Client: My target is a YdhG-like domain-containing protein from Trueperella, or possibly one domain of it: MEAQTRLDPCEVVDRFPAELQADARALYGLLKSVTGHEAVMWGPSVIGFGEKVPVCVDESSPDGFEIGFSRRGTKLVLVLRRYSEYYAPILARLGSVPFGRNAIVLPAFDELDESVLRELIETAWEDRTRAD

My starting antibody Fv, VH and VL, is: VH: QITLKESGPTLVKPTQTLTLTCTVSGFRLSKYDVNWIRQPPGKALEWLGVIKPSSKTKYNAAFMSRLTITKDNSKNQVVLTMNNMDPVDTATYYCARDEKIFIFIMIAYWGQGTLVTVSS VL: DIQMTQSPSSLSASVGDRVTITCKASQDSADFKAWYQQKPGKAPKLLIYDITIRKTGVPDRFSGSGYGTDFTFTISSLQPEDIATYFCQQEYGGKLTFGQGTKLEIK

Predicted complex (target, then binder):
């Protein structure tokens, strides 16, 4: 994971494709609401919430933030600390979305159930302190 | 310095079981995935599978019936076992580690590879 | 499972030419895509990740672009040392898929 930068997350979102900006602002608000943190940029592209001190036993997770998002092409991508497959039951209800190891490709917000997305985010945020 | 090195037999007869050992240095197996990838001569790379820090595995469906990946964290070793070898399994076999600072998996560290020939 | 179709399978070009290689995935995994260079007898070397980001030390003549299932790799001005086979790669749910490769030769 890249280091923190001085880029303003709001200015970064303003540079997203216009069709993503409303969804990005909604996702930002949801993450801020669940985490209680303002976002900080990590490298050029990751909008991260919650600063994490690296733990000795789990170096497979991104360092520096607990949960965040980024733009990839025409899609928003939710970035997680744990492996995405850990959340497979929730992901199935979100619409069988594509995912990488620590990242989930979100459909347009009008095509998903926002309550399921909130559940995913809350679950991942609650898991930030678990030792697995 | 991160390194991975494959070792094992270079010649295997058809129907025999291949066992390859990957010895790693510069990182802990309790913290990083290790992948096995092979390349038949003149052909594409084929991802075989991965063993995770938890020791859970994920395999390419084409190989899963005859493929096992295990590890020993204390010995810094990852072991590939592939049953019922056939001449089409002749390939260079690599063990490889991803880069954890990326959002998704890509292979940043490769072993030198070991050519395994399957013939009578 | 996801299939990666890479084209062309081989390509001949002159020093200084612009070279473009394409990959198409059977299923969209957003930008979880990379390009590798492999010289004979050597392990692959990662050049581009996240479709567009050059790994540290990779010359500016190498670039990537694309969206969704279609993405491209470009060498803006071919150099003699660029003779190699190039592979695309996609990651989906912890599984890796590689393109068939493009063998690049100098005329």
């Amino acid at each position: 994971m890249e280091a923190q930068t001085r880029l303003d997350p709001c200015e970064v979102v303003d540079r997203f494709p216009a069709e993503l900006q409303a969804d990005a602002r909604a996702l930002y608000g949801l993450l801020k609401s669940v985490t209680g943190h303002e976002a900080v940029m990590w490298g050029p592209s990751v909008i991260g919430f919650g600063e994490k001190v690296p733990v000795c036993v789990d170096e497979s997770s991104p360092d520096g933030f607990e949960i965040g998002f980024s733009r990839r092409g025409t899609k928003l991508v939710l970035v997680l600390r744990r492996y995405s497959e850990y959340y497979a039951p929730i992901l199935a209800r979100l619409g069988s979305v594509p995912f990488g190891r620590n990242a989930i490709v979100l459909p347009a917000f009008d095509e998903l159930d926002e309550s399921v997305l909130r559940e995913l985010i809350e679950t991942a945020w609650e898991d930030r302190t678990r030792a697995d | 310095q991160i390194t991975l090195k494959e070792s094992g037999p270079t010649l295997v007869k058809p129907t025999q079981t291949l066992t390859l050992t990957c010895t790693v240095s510069g990182f802990r197996l309790s913290k990083y995935d290790v992948n096995w990838i092979r390349q038949p001569p003149g052909k594409a790379l084929e991802w075989l599978g991965v063993i995770k820090p938890s020791s859970k595995t994920k395999y390419n469906a084409a190989f899963m019936s005859r493929l096992t990946i295990t590890k020993d964290n204390s010995k810094n070793q990852v072991v590939l076992t592939m049953n019922n070898m056939d001449p089409v399994d002749t390939a260079t076999y690599y063990c490889a580690r991803d880069e954890k600072i990326f959002i998704f998996i890509m292979i940043a560290y490769w072993g030198q590879g070991t050519l395994v020939t399957v013939s009578s | 499972d996801i299939q990666m179709t890479q084209s062309p399978s081989s390509l001949s070009a002159s020093v200084g030419d612009r070279v473009t290689i394409t990959c198409k995935a059977s299923q969209d995994s957003a930008d979880f895509k990379a390009w590798y260079q492999q010289k004979p007898g050597k392990a692959p070397k990662l050049l581009i990740y996240d479709i567009t980001i050059r790994k540290t030390g990779v010359p500016d003549r190498f670039s990537g672009s694309g969206y969704g299932t279609d993405f491209t790799f470009t060498i803006s001005s071919l150099q003699p040392e660029d003779i190699a086979t190039y592979f695309c790669q996609q990651e989906y749910g912890g599984k890796l898929t590689f393109g068939q490769g493009t063998k690049l030769e100098i005329k």

Where does it sit?

Consultant: Mostly against target loops. VH carboxylates pair with the target's Arg101, VH lysines pair with its Glu85, and VL covers its Pro98 to Gly100, Val105 and Arg72. The structures and binding outcomes are all predictions, with no measured affinities behind them. Numbering is sequential along each chain, and residues without a VH or VL label are the target's.

Client: Taking that as the template, what about VH Y32R + VL E91R + VL Y92F? VH Tyr32 has no steady contact, VL Glu91 touches Gly100 and hydrogen-bonds to the Arg101 backbone, and VL Tyr92 rests on Pro98.

Consultant: This design is a far poorer predicted binder. It has no reliable pose, so contacts cannot explain why, though reversing a charge near Arg101 is one suspect.

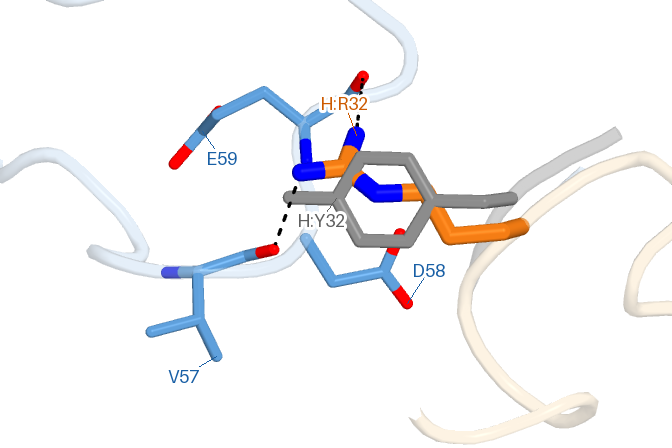
VH Y32R near target Val57, Asp58 and Glu59, with the old side chain gray, the new one orange and target residues blue. Each close-up shows one of several predicted models, with close polar atoms joined by dashes; the text goes by what most predictions agree on, which may be fewer bonds.

Client: And VH R28K + VH K31R + VL F32K + VL G93R? Both VH residues meet Glu59, VL Phe32 covers Phe99, Gly100 and Val105, and VL Gly93 bonds to Phe99, backbone to backbone.

Consultant: The modelled interface deteriorates sharply, so the template stays. Again the pose is uncertain. Two new charges beside a largely nonpolar patch may be costly.

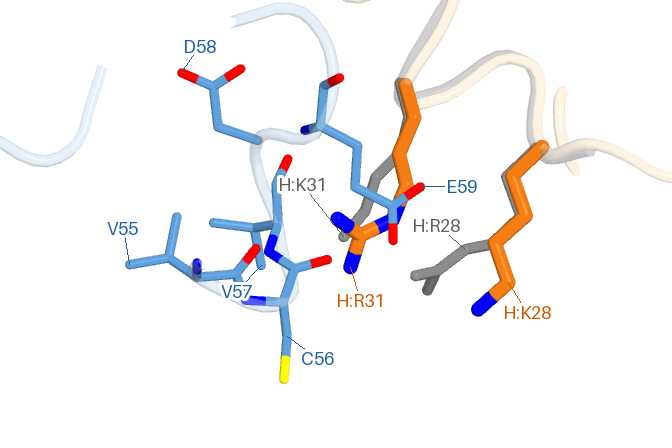
VH K31R + VH R28K, overlaid on the earlier pose, near target Val55 to Glu59.

Client: What about VH F102R + VL A30F + VL D31G + VL Y92L? VH Phe102 has no stable partner, while the VL residues touch Val105, Arg72 and Pro98 respectively.

Consultant: That is a better predicted binder, and it becomes the template. VH Arg102 forms a salt bridge with Asp63 and hydrogen-bonds to the backbones of Phe65, Glu66, Leu80 and Asn102. VL Phe30 spans Lys75, Pro98 and Val105, while the other two positions lose contact. Arginine's several donors probably suit backbone carbonyls, and a ring covers more than a methyl, but no mutation can be credited alone.

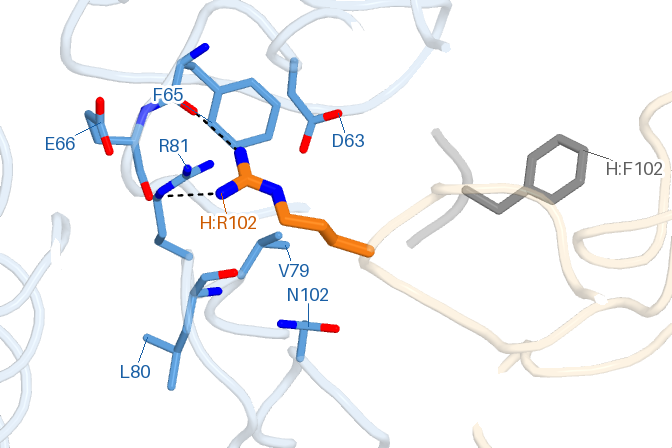
VH F102R, with the old binder overlaid on the new pose, among target Asp63, Phe65, Glu66 and Leu80.

Client: How does VH R28Q + VH K52M fare? VH Arg28 now has no steady contact, and VH Lys52 lies against Tyr83 and pairs with Glu85.

Consultant: The pair is predicted to be harmless, but is not carried forward. VH Met52 keeps the Tyr83 contact without the salt bridge, suggesting that this charge is dispensable.

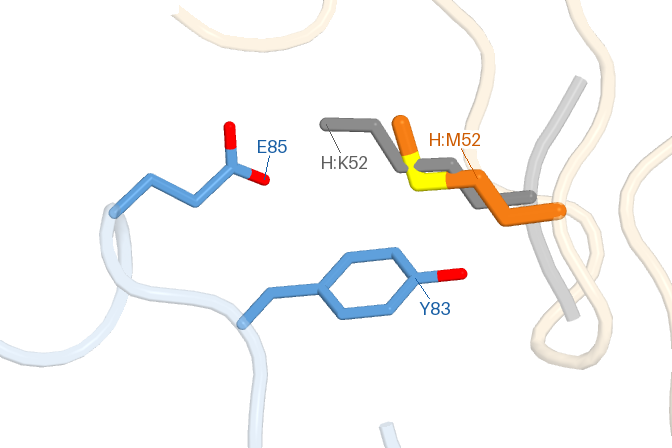
VH K52M beside target Tyr83 and Glu85.

Client: Consider VH I103L + VL F30T + VL D50G. VH Ile103 touches Arg72 and Val79, VL Phe30 covers its patch, and VL Asp50 pairs with Arg72.

Consultant: The modelled interface deteriorates. VH Leu103 only grazes its neighbours, VL Thr30 retains just Val105, and the Arg72 salt bridge disappears. Lost coverage and lost charge pairing could both contribute.

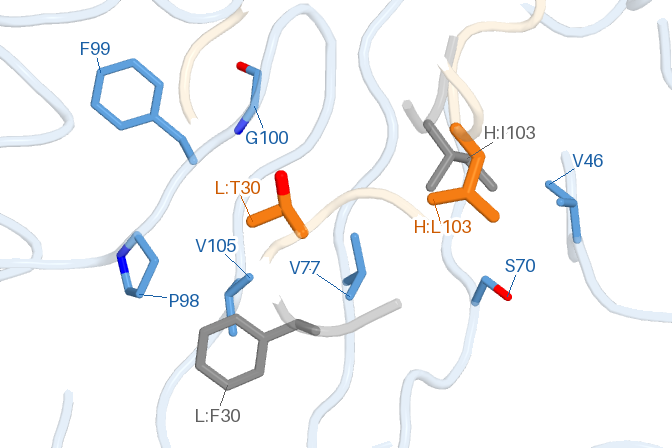
VH I103L + VL F30T near target Val46, Val77, Pro98 and Val105.

Client: And VH Y32R + VH R102T + VL G93R? VH Tyr32 now touches Glu59, VH Arg102 holds its network around Asp63, and VL Gly93 bonds to Phe99.

Consultant: Together they are predicted to be harmful. VH Arg32 pairs with Glu59 and VL Arg93 leans on Phe99, but VH Thr102 merely brushes Asn102. Losing the arginine network probably outweighs those gains.

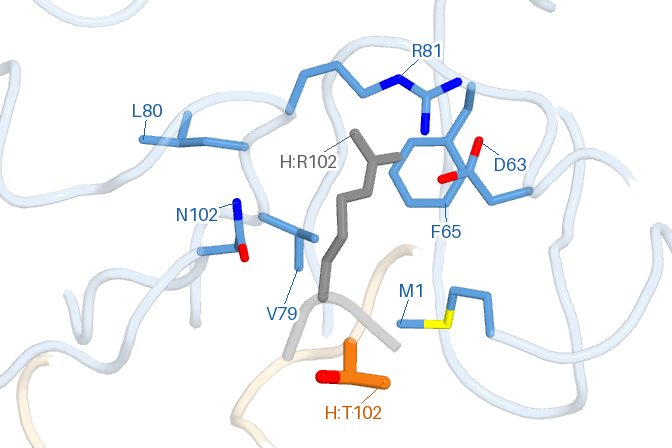
VH R102T among target Asp63, Phe65, Leu80 and Asn102.

Client: What of VH F27K + VH K56I + VH K100H? Of the old residues, only VH Lys56 reaches the target, skimming Tyr86.

Consultant: It is a poorer predicted binder. VH His100 grazes Tyr83 and Arg101, the other two make no steady contact, and VH Arg102 packs less against Leu80. These small changes do not clearly explain the result.

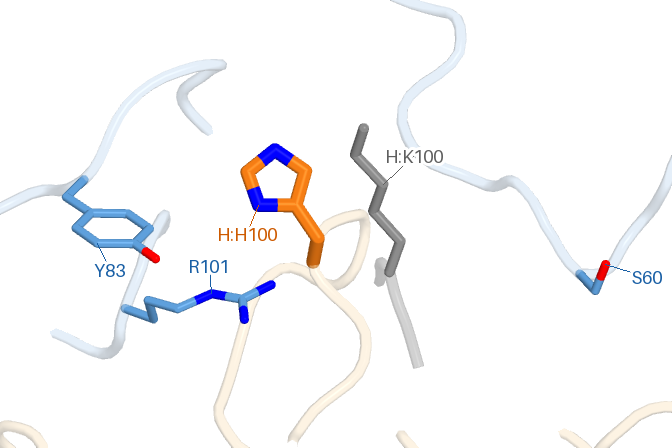
VH K100H near target Ser60, Tyr83 and Arg101.

Client: Take VH D33F + VH I101V + VH I103Y + VL Y49R. VH Asp33 bonds to Tyr83 and pairs with Arg101, VH Ile101 brushes Met1 and Arg101, VH Ile103 meets Arg72 and Val79, and VL Tyr49 has no steady partner.

Consultant: This combination is predicted to be harmful. VH Val101 and VH Tyr103 bond to Arg101 through their backbones, but VH Phe33 offers Tyr83 and Arg101 only packing. Giving up the aspartate's polar bonds may be the cost.

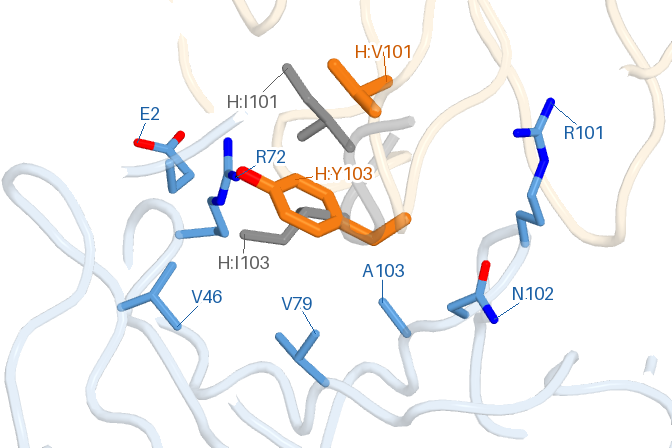
VH I103Y + VH I101V near target Val79, Arg101 and Ala103.

Client: And VH E99I + VH R102Y + VL F32Y? VH Glu99 grazes Arg101, VH Arg102 has its network, and VL Phe32 sits on Gly100.

Consultant: The modelled interface deteriorates, leaving the template unchanged. The pose shifts, VH Tyr102 lies against Val46, and VL Tyr32 loses steady contact. Tyrosine, like threonine, presumably cannot replace arginine's charge and hydrogen bonds.

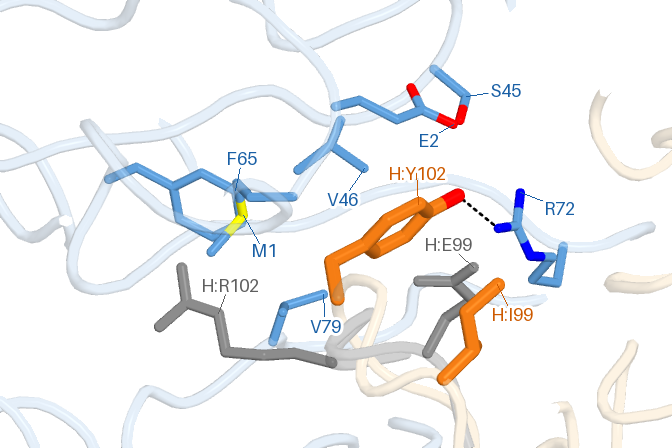
VH R102Y + VH E99I near target Val46, Phe65 and Val79.

Client: What about VH I105R + VL G93N? VH Ile105 lies against Arg101, and VL Gly93 has its backbone bond to Phe99.

Consultant: The modelled interface improves, making this the template. VL Asn93 keeps that bond, adds another to the Phe99 backbone and packs against the residue. VH Arg105 still touches Arg101, which gains bonds from the VH Ile101 and VH Ile103 backbones but loses its salt bridge with VH Asp33. The added hydrogen bonds plausibly help, though either mutation could be responsible.

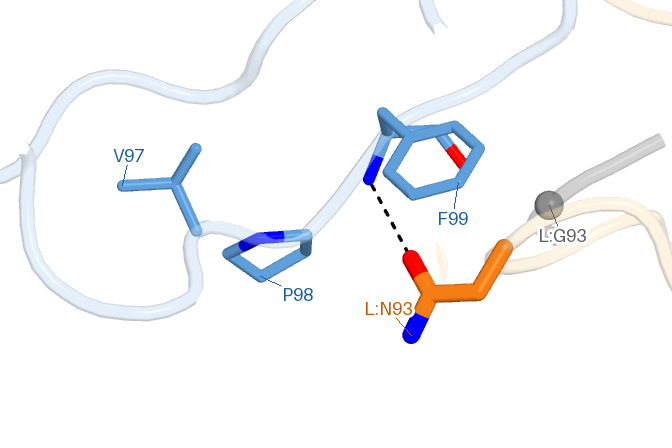
VL G93N beside target Val97, Pro98 and Phe99.

Client: How about VH S54N + VH E99I + VH I103L? VH Ser54 skims Tyr86 and Asp132, and VH Glu99 skims Arg101. VH Ile103 touches Arg72 and pairs its backbone with Arg101 and Asn102.

Consultant: This is a better predicted binder and the new template. VH Asn54 settles against Tyr86, VH Ile99 grazes Glu59, and VH Leu103 contacts Val79 and Ala103 with its backbone bonds intact. Closer packing may explain it. Both VH E99I and VH I103L also appear in poorer designs, so a group's outcome need not apply to each member.

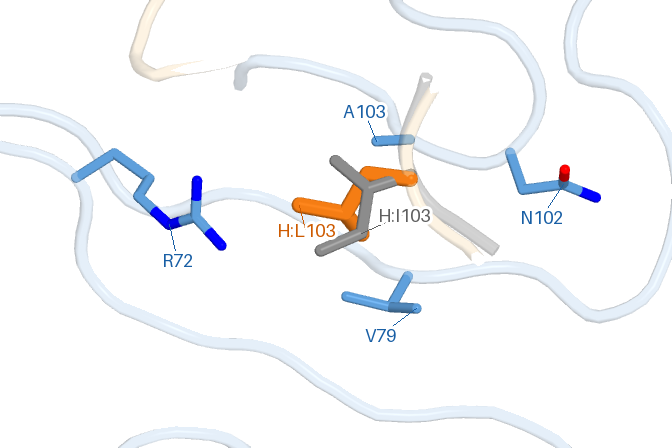
VH I103L among target Arg72, Val79, Asn102 and Ala103.

Client: And VH P53K + VH N54E + VH L103Y? VH Pro53 touches Tyr83 and Asp132, VH Asn54 meets Tyr86, and VH Leu103 meets Val79 and Ala103.

Consultant: These mutations are predicted to be harmful together. VH Lys53 gains a salt bridge to Asp132 as VH Lys100 loses one, VH Glu54 bonds to Tyr86, and VH Tyr103 trades Ala103 for Val46. The salt bridge may be a mere exchange, and the ring may fit less well.

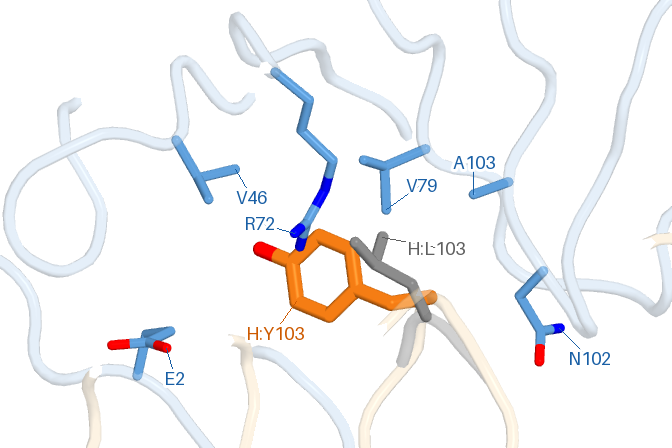
VH L103Y near target Val46, Val79 and Ala103.

Client: What happens with VL F30I + VL F32L? VL Phe30 covers Lys75, Pro98 and Val105, and VL Phe32 now covers Phe99, Gly100, Ala103 and Val105.

Consultant: A poorer predicted binder results. VL Ile30 keeps only Val105, and VL Leu32 has no steady contact. Hydrophobicity alone seems insufficient here without the rings' reach and flat faces.

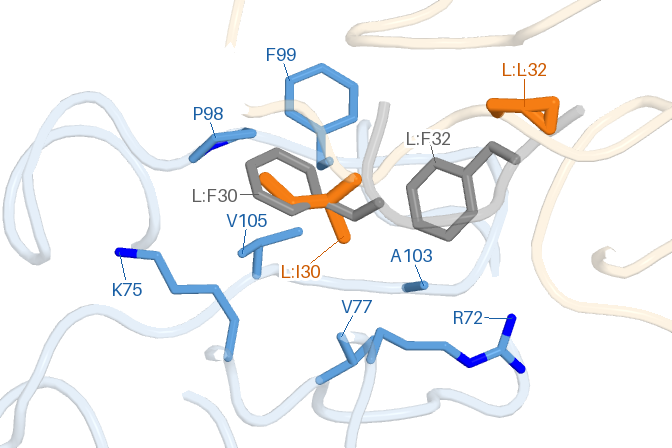
VL F30I + VL F32L near target Lys75, Pro98, Phe99 and Val105.

Client: Consider VH D33W + VH P53W + VH I99N. VH Asp33 bonds to Tyr83, VH Pro53 touches Tyr83 and Asp132, and VH Ile99 grazes Glu59.

Consultant: The modelled interface deteriorates greatly. Both tryptophans contact Tyr83 and the VH Asn99 backbone bonds to Arg101, but the Tyr83 hydrogen bond goes. So do the contacts of VH Lys52 with Tyr83, VH Asn54 with Tyr86 and VH Lys58 with Glu85. The bulky rings probably displace their neighbours.

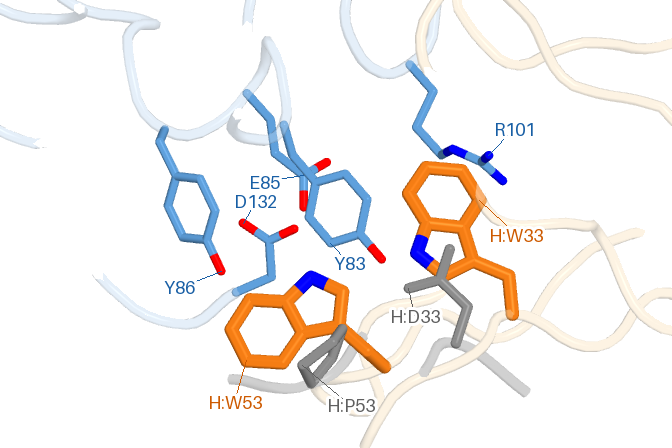
VH P53W + VH D33W near target Tyr83, Glu85, Tyr86 and Asp132.

Client: And VH L103V + VH F104T + VL G31N? VH Leu103 meets Val79 and Ala103, VH Phe104 brushes Arg101, and VL Gly31 brushes Arg72.

Consultant: That set is predicted to be very harmful. VH Val103 loses Val79 and the backbone bond to Asn102, VH Thr104 still brushes Arg101, and VL Asn31 rests on Arg72. Valine may be too short, and the lost phenylalanine may support the loop's shape.

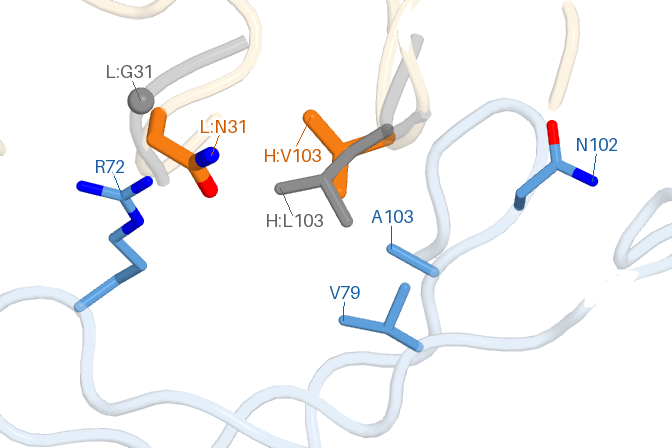
VH L103V + VL G31N near target Arg72, Val79, Asn102 and Ala103.

Client: Which design is best overall?

Consultant: The template carrying VH S54N + E99I + F102R + I103L + I105R and VL A30F + D31G + Y92L + G93N: VH: QITLKESGPTLVKPTQTLTLTCTVSGFRLSKYDVNWIRQPPGKALEWLGVIKPNSKTKYNAAFMSRLTITKDNSKNQVVLTMNNMDPVDTATYYCARDIKIRLFRMIAYWGQGTLVTVSS VL: DIQMTQSPSSLSASVGDRVTITCKASQDSFGFKAWYQQKPGKAPKLLIYDITIRKTGVPDRFSGSGYGTDFTFTISSLQPEDIATYFCQQELNGKLTFGQGTKLEIK

It is a far better predicted binder than the start, with moderate confidence in its modelled interface.

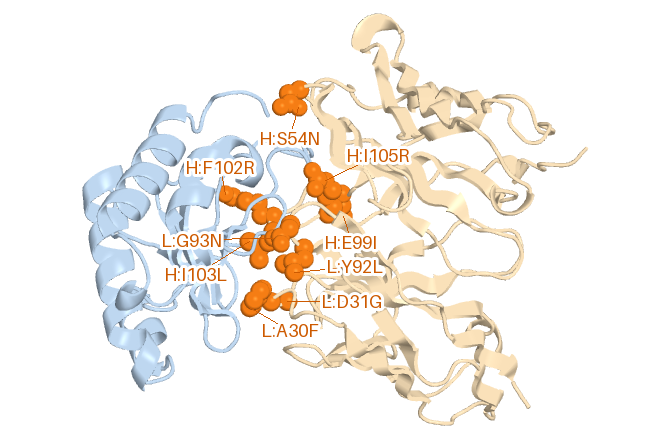
The final complex, with the target pale blue, the binder pale orange and side chains that differ from the start as orange spheres.

Client: So what does this target want from a binder?

Consultant: The predictions favor arginine at VH 102, reaching Asp63 and the nearby backbone, and leucine at VH 103, lying on Val79 and Ala103 while its backbone pairs with Arg101 and Asn102. They favor phenylalanines at VL 30 and VL 32 over the patch around Pro98 and Val105, with asparagine at VL 93 bonding to Phe99. Around these, the best design keeps polar partners: VH Asp33 for Tyr83, VH Asp98 for Arg101, VH Lys58 for Glu85 and VL Asp50 for Arg72.

They disfavor replacing VH Arg102, shrinking the VL rings, valine or tyrosine at VH 103, and bulky aromatics beside Tyr83. Because the mutations come in groups, each preference remains an inference.